# Shaping a nanobody against a tail assembly chaperone

The surface covered by this nanobody is mostly helical, with a loop at one edge and a mixture of hydrophobic and charged side chains. It belongs to a tail assembly chaperone from Hyphomicrobiales, and the sequence used may be just one domain of that protein.

Target: MEQIPDEPEPLPGAELYLSAFHDLSGDRQYGAMGGAGPIPWLALDRWAGRAGLDGDDFDRLVRMVRAVDAEWLADQAERAEAERQRQKRD

Starting nanobody: QVKLEESGGGLVQAGGSLRLSCAASGSIFSISIVGWFRQAPGKEREFVADIIIKSGDTYYADSVKGRFTIYRDNYKNTVYLQMNSLKPEDTAVYYCNALVSVPLASYWGQGTQVTVSS

Folding the sequences together gives this model.
């Protein structure tokens, strides 16, 4: 990727953030109880650096990835709680 | 699946105002972030503003800060971009984007033309 195209490109931004989130999800730490932790700052910073992002582009990437990650973590917690409730009924 | 429809574009004189609307339908409760982007002919798409739906937190490009306001309607599935003190440089096709976190996906509207005459 990296190009300055001469013709209309796909609208970048959202696709970049999707790629970042997918790549970075493998760097999560998991707690002793198996719960997922957030994407580490250092991994995000390194990913952004390799993607050539700085200034406002970097700030937007961080903000977007953190927002997506927060929603993903909330969803994981919801699924875990629902499973606990089913097991209690047994 | 999320479907977005932009509206509110048009022709306006410099110094004027317009309000753009991004109406969402489909799996709208899964939307995490709504943003506005714009693209002038022969230029790259640029970020304008976005809002994180859950927190209400907003972010603006420097070029529009203080003139544009992004906000949502709490009981409609619509995000607005109020554009004040418009300049010819604001002329572009404006696109709405919705980012869904689970499952991860991005959706774009078809765009609405804004033309600011001097």
């Amino acid at each position: 990727m990296e190009q300055i195209p001469d013709e209309p490109e796909p609208l970048p931004g959202a696709e970049l953030y999707l790629s970042a989130f997918h790549d970075l999800s493998g760097d999560r730490q998991y707690g002793a109880m198996g719960g997922a932790g957030p994407i580490p700052w250092l991994a995000l910073d390194r990913w952004a650096g390799r993607a050539g992002l700085d200034g406002d582009d970097f700030d937007r990437l961080v903000r977007m990835v953190r927002a997506v990650d927060a929603e993903w973590l909330a969803d994981q917690a919801e699924r875990a709680e629902a499973e606990r409730q089913r097991q209690k009924r047994d | 699946q999320v479907k977005l429809e932009e509206s509110g574009g048009g022709l306006v004189q410099a110094g004027g105002s317009l309000r753009l609307s991004c109406a969402a339908s489909g799996s709208i409760f899964s939307i995490s972030i709504v943003g506005w982007f714009r693209q002038a002919p022969g230029k790259e798409r640029e970020f304008v503003a976005d809002i994180i739906i859950k927190s209400g937190d907003t972010y603006y490009a420097d070029s529009v800060k203080g003139r544009f306001t992004i906000y949502r309607d709490n009981y409609k599935n619509t995000v607005y971009l109020q554009m004040n003190s418009l300049k010819p440089e604001d002329t572009a096709v404006y696109y709405c984007n919705a980012l869904v976190s689970v499952p991860l996906a991005s959706y774009w509207g078809q765009g609405t033309q804004v033309t600011v005459s001097s």

Every structure here is computed, and every statement about binding is inferred from those models without measurement. Residues are numbered sequentially along each chain, with no antibody numbering scheme. Each mutant is made from, and compared with, the best design so far, called the template. Mutations are always in the binder, whose three variable loops are CDR1, CDR2 and CDR3.

## The CDR loops and the helix bearing the target's R63 and E71

What does I52R/Y59R/S101F do? It is predicted to bind far worse, and the mutant has no reliable placement. In the template, the binder's I52 and Y59 both lie against the target's R63, so two new arginines there may be repelled. F101 also adds bulk where serine meets the target's V68 and E71, leaving the cause uncertain.

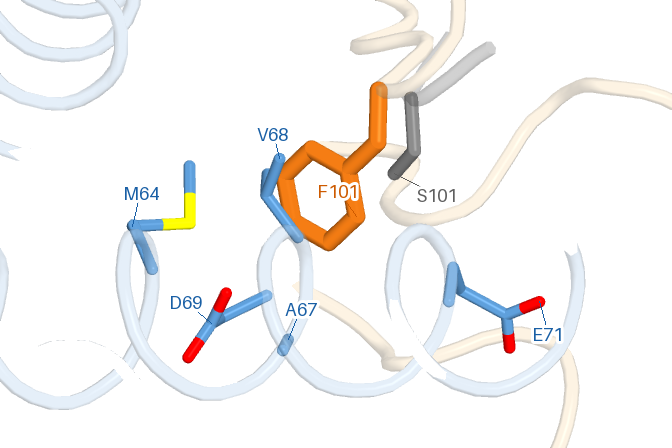
S101F is overlaid on the template's pose near the target's V68 and E71, with the old side chain gray, the new one orange and target residues blue. Throughout, dashed lines are the polar contacts of just the one model drawn; the discussion ignores those that don't recur across predictions.

How does I33P/L99K/S101P fare? Computed binding drops steeply, with no dependable pose. The binder's I33 originally covers the target's M64 and A67, while L99 and S101 meet its V68. Lysine brings charge to this nonpolar patch and the prolines may distort the loops, but their effects cannot be separated.

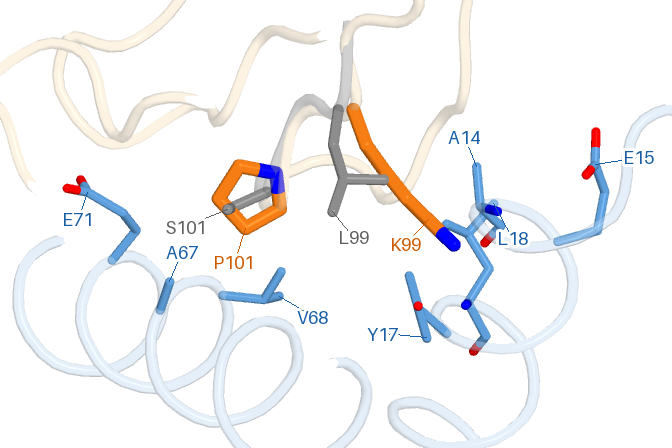
L99K and S101P are laid onto the template's pose near the target's L18, V68 and E71.

Does D57E, in CDR2, change anything? Predicted binding stays about the same. The longer acid keeps the salt bridge to the target's R63 and trades a backbone hydrogen bond for packing against it. Either acid seems to serve, and the template keeps D57.

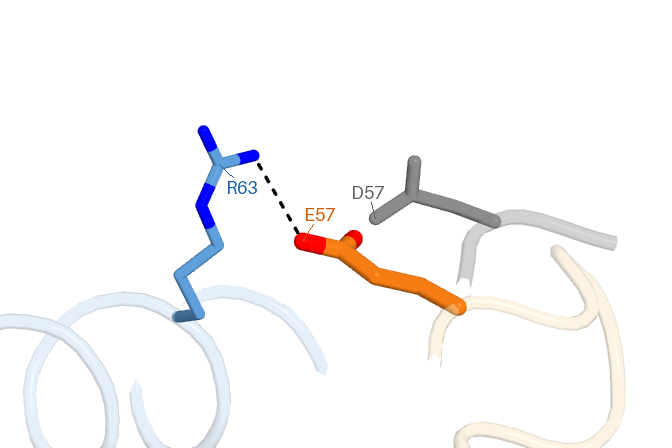
D57E is shown with the target's R63.

What about I33E/S101F/S106D? The predicted loss is large, and the complex cannot be modelled with confidence. Glutamate replaces a hydrophobic contact with the target's M64 and A67, phenylalanine may crowd its V68, and aspartate replaces a serine that only grazes its A14. Burying the charge of E33 is one possible cost.

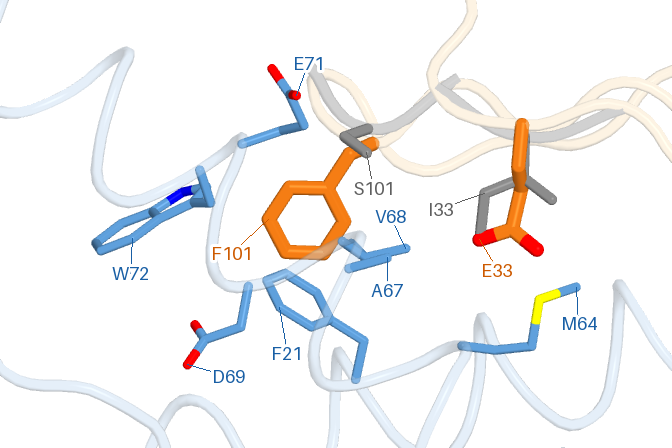
I33E and S101F are overlaid on the template's pose near the target's M64, A67, V68 and E71.

What follows from D50A/D57Y/S101N? Predicted binding is much weaker, again without a trustworthy pose. The binder's D50 and D57 both form salt bridges with the target's R63, and losing them together could leave that charge unpartnered. The share of S101N is unknown.

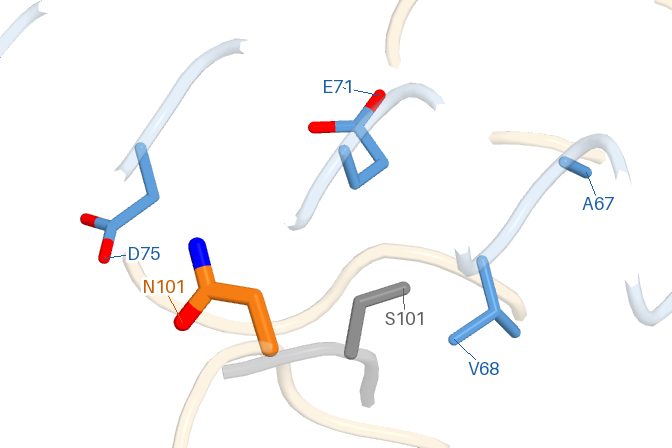
S101N is shown near the target's V68 and E71.

And Y59G/S101N/V102P? This mutant is predicted to bind better and becomes the template. Oddly, all three sites lose contact: G59 gives up tyrosine's packing against the target's R60 and R63, N101 only brushes its V68, E71 and W72, and P102 leaves its D75.

The nanobody settles differently, however. Despite a few other lost contacts, its S32 now hydrogen-bonds to the target's E71, F37 meets G13, and D50 meets M64. The gain may come from this new seating.

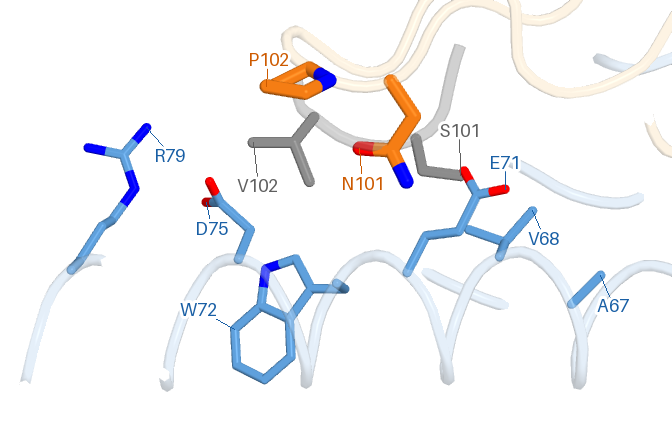
S101N and V102P are shown near the target's V68, E71, W72 and D75.

## CDR3 and the helix bearing the target's A14 and L18

How does the new template take I33W/N97Y/L104M? Computed binding goes down. W33 adds the target's Y17 to its M64 contact, Y97 loses asparagine's hydrogen bond to the backbone of the target's A14, and M104 keeps the target's F21 but swaps L18 for V68. The binder moves and its D50 and I52 leave the target's M64, perhaps displaced by the larger rings.

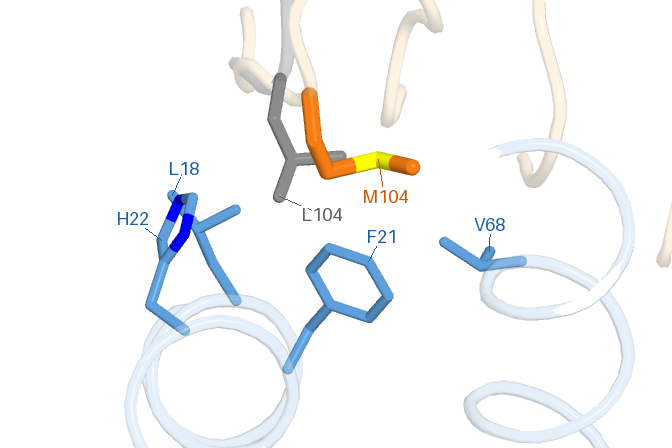
L104M is shown with the target's L18, F21, H22 and V68.

What happens with I52V/P102Y/S106K? It is predicted to destabilize the complex greatly, and no clear pose emerges. Valine shortens a side chain resting on the target's M64 and A67, tyrosine frees a backbone that proline restrains, and lysine replaces a serine hydrogen-bonded to the target's E15. Any attraction between lysine and that acid seems too little to rescue the combination.

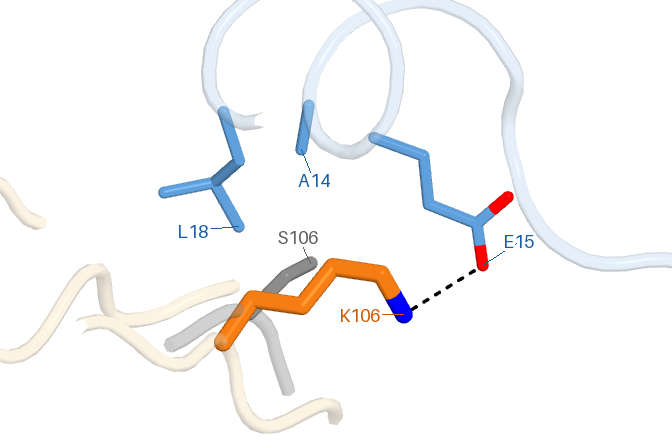
S106K is shown near the target's A14, E15 and L18.

What is the effect of D50N/L99Y/N101P? The mutant is predicted to bind much worse, and its position is unresolved. N50 lacks the charge that pairs with the target's R63, Y99 is bulkier than the leucine against the target's A14 and L18, and P101 constrains CDR3. Any of these could contribute.

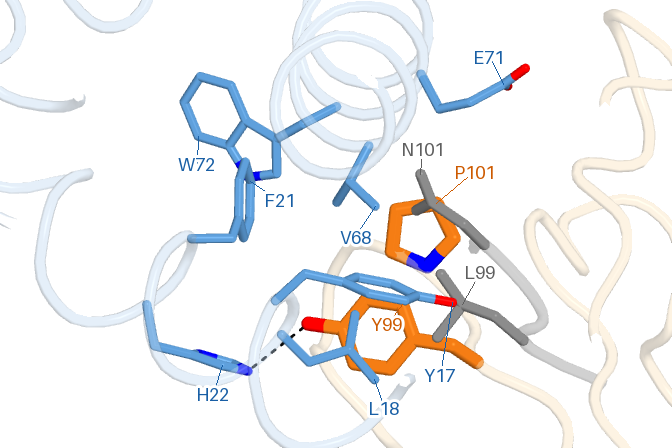
L99Y and N101P are shown near the target's Y17, L18, V68 and E71.

What does S106W do alone? Predicted binding is weaker. Tryptophan gives up serine's hydrogen bond to the target's E15, instead bonding to the backbone of A14 and lying against A14 and L18. The binder shifts, gaining contacts along the other helix while its N97 and L99 lose their hold on this one. The ring probably competes with its own neighbors for space.

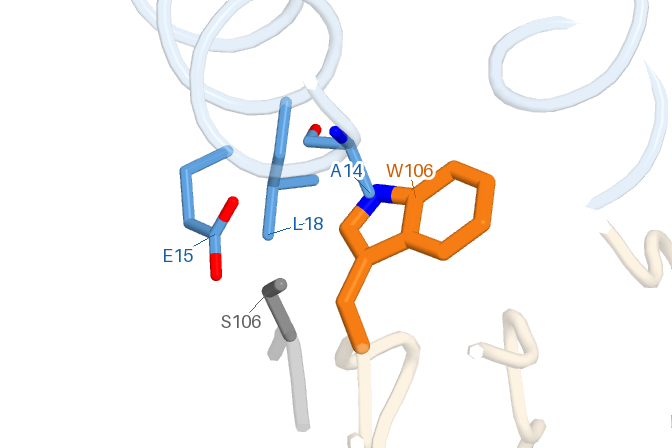
S106W is shown with the target's A14, E15 and L18.

And A105V, next door? It brings a predicted loss. Both alanine and valine only skim the target's L18, while the binder's S106 stops packing against the target's E15. The branched side chain may disturb the loop, though the contacts explain little.

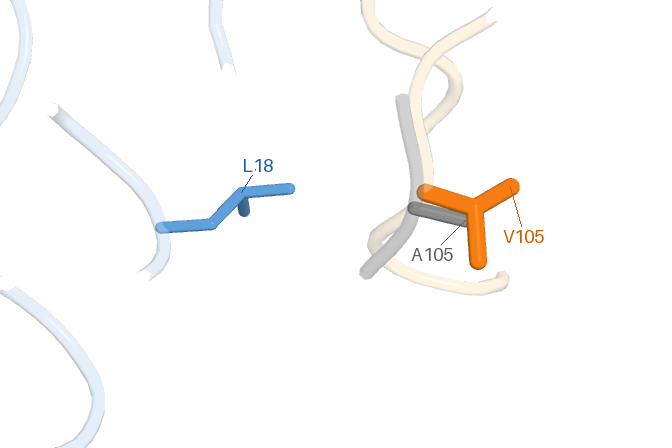
A105V is shown beside the target's L18.

## The CDR2 flank and the hydrophobic center

What if G59Y restores the original tyrosine? Computed binding falls sharply. Where glycine hardly reaches the target's R63, tyrosine hydrogen-bonds to the target's D56 and touches its D59, R60 and R63. Yet the binder's distant S32 and N97 lose their hydrogen bonds to the target's E71 and A14. In this template glycine matters, probably by letting the rest of the interface close.

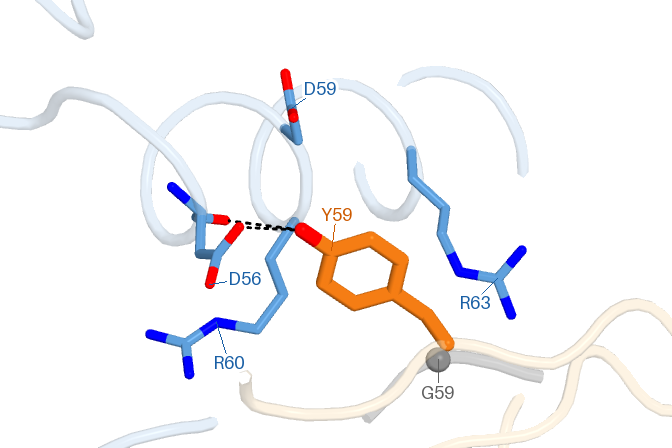
G59Y is shown with the target's D56, D59, R60 and R63.

Where does I33L/L104Y/S106R lead? The result is a large predicted loss with no credible pose. These mutations reshape the contact with the target's M64, put a polar ring where leucine meets its L18 and F21, and replace the serine bonded to its E15. Crowding is plausible, but no single mutation can be blamed.

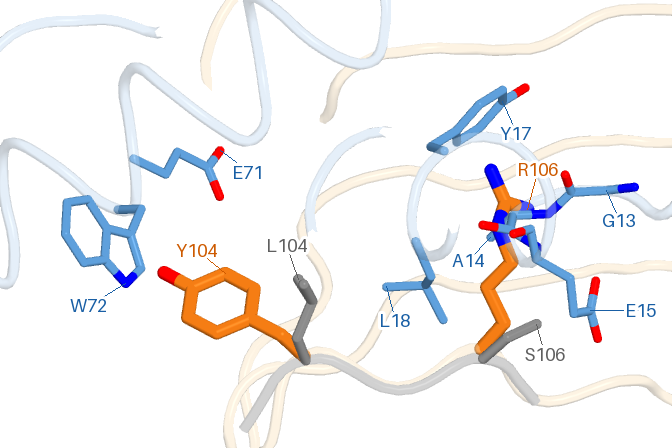
L104Y and S106R are laid onto the template's pose near the target's E15, L18 and W72.

## CDR1 and its neighbors across the two helices

What does S32I do to the complex? It is predicted to stabilize it, and the mutation joins the template. Isoleucine trades serine's hydrogen bond to the target's E71 for packing against that residue. Meanwhile the binder's K54 forms a salt bridge with E71, and its L99 reaches the target's V68. A glutamate has a nonpolar stem as well as a charged tip, and this arrangement seems to use both.

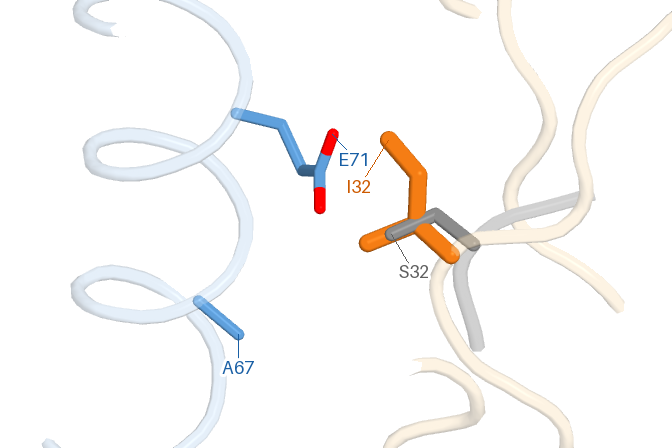
S32I is shown with the target's A67 and E71.

How does I52H/D57N/L104F compare? It is predicted to bind worse. H52 keeps the target's A67 but loses M64, N57 loses the salt bridge to R63, and F104 leaves L18 and F21 to lie against V68, E71 and W72. The binder's N101 gains a hydrogen bond to the target's E71, apparently too little to offset these losses.

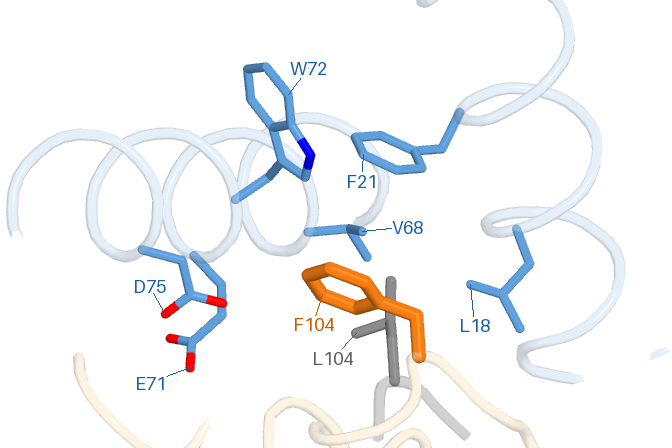
L104F is shown with the target's L18, F21, V68, E71 and W72.

What comes of S30R/N97D/L99S? Computed binding goes up, so all three enter the template. R30 forms salt bridges with the target's E71 and D75, where serine made no lasting contact. D97 keeps the hydrogen bond to the backbone of the target's A14, although it sits near the like-charged E15. S99 gives up the target's A14 and V68, keeps L18 and hydrogen-bonds to Y17.

The binder's I32 and I33 also spread further over the target, while its K54 salt bridge and S106 hydrogen bond disappear. The gain belongs to the set, since none of the three is tested alone.

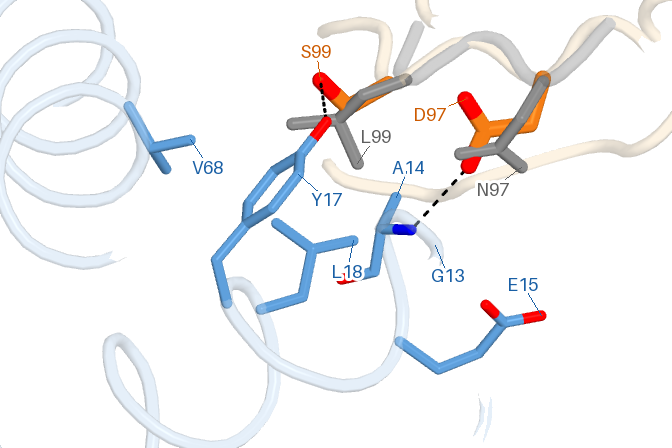
N97D and L99S are shown with the target's A14, E15, Y17 and L18.

What does I33W do by itself? Predicted binding is far weaker. Isoleucine spans the target's Y17, M64 and A67, whereas tryptophan keeps only M64 and adds A14. The binder's D50 also loses its salt bridge to the target's R60 and its contact with M64, suggesting that the ring is too large for this site.

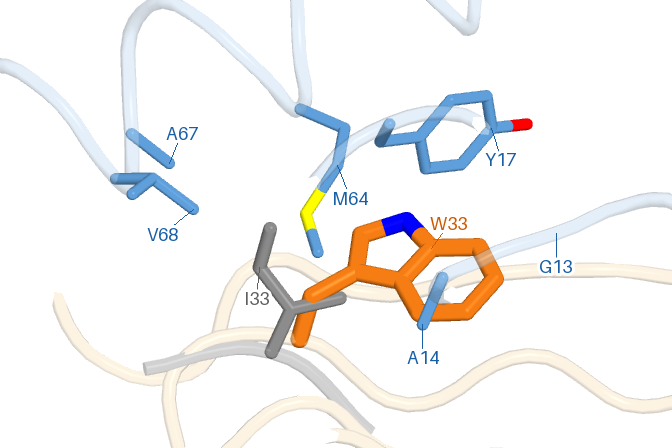
I33W is shown with the target's A14, Y17, M64 and A67.

And I33S? Computed binding goes down here too. Serine hydrogen-bonds to the target's Y17 and still meets M64, but loses A67. The binder's D50 again parts from the target's R60, and its S99 leaves the target's L18. A small polar group probably underfills the space.

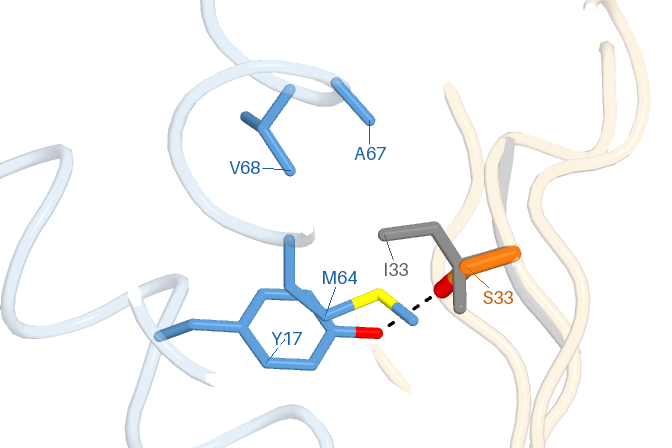
I33S is shown with the target's Y17, M64 and A67.

What is the outcome of R30K/D50L/D57T? It is a predicted loss. K30 only grazes the target's E71 and E78, L50 touches its R60 and M64 without pairing any charge, and T57 scarcely reaches its R63. All three sites lose their salt bridges, which likely explains the decline, though their shares are unknown.

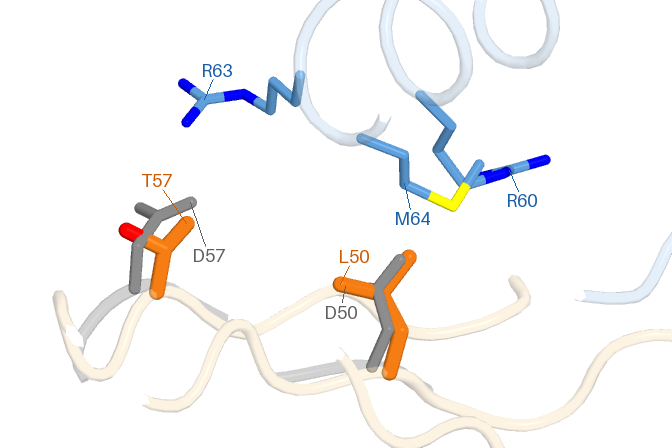
D50L and D57T are shown with the target's R60, R63 and M64.

## What this target wants from a binder

The best design carries S30R/S32I/Y59G/N97D/L99S/S101N/V102P. Its interface is modelled with confidence, and it is predicted to bind far better than the starting nanobody.

Final nanobody: QVKLEESGGGLVQAGGSLRLSCAASGSIFRIIIVGWFRQAPGKEREFVADIIIKSGDTGYADSVKGRFTIYRDNYKNTVYLQMNSLKPEDTAVYYCDASVNPPLASYWGQGTQVTVSS

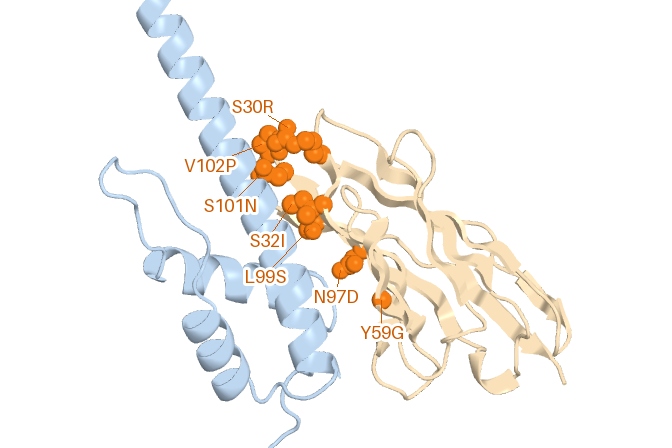
The final complex shows the target in pale blue and the binder in pale orange, with side chains that differ from the start as orange spheres.

The predictions favor medium-sized hydrophobic side chains at the center. The binder's I32, I33, I52 and L104 together cover the target's Y17, L18, F21, M64, A67 and V68. The evidence is most direct for I32, which outdoes serine, and I33, which outdoes both serine and tryptophan.

Around that center, they favor complementary charges: the binder's R30 facing the target's E71 and D75, D50 facing R60 and R63, and either acid at position 57 facing R63. Polar CDR3 residues add hydrogen bonds, from the binder's D97, S99 and N101 to the target's A14 backbone, Y17 and E71 respectively. Apart from the exchange of acids, these preferences rest on combined mutations.

In this pose, the predictions argue against extra bulk at binder positions 33, 59, 105 and 106, and against combinations that remove the acids facing the target's R63. A larger side chain can gain local contacts while costing others across the interface, so the models favor residues that leave room for the whole nanobody to sit against both helices.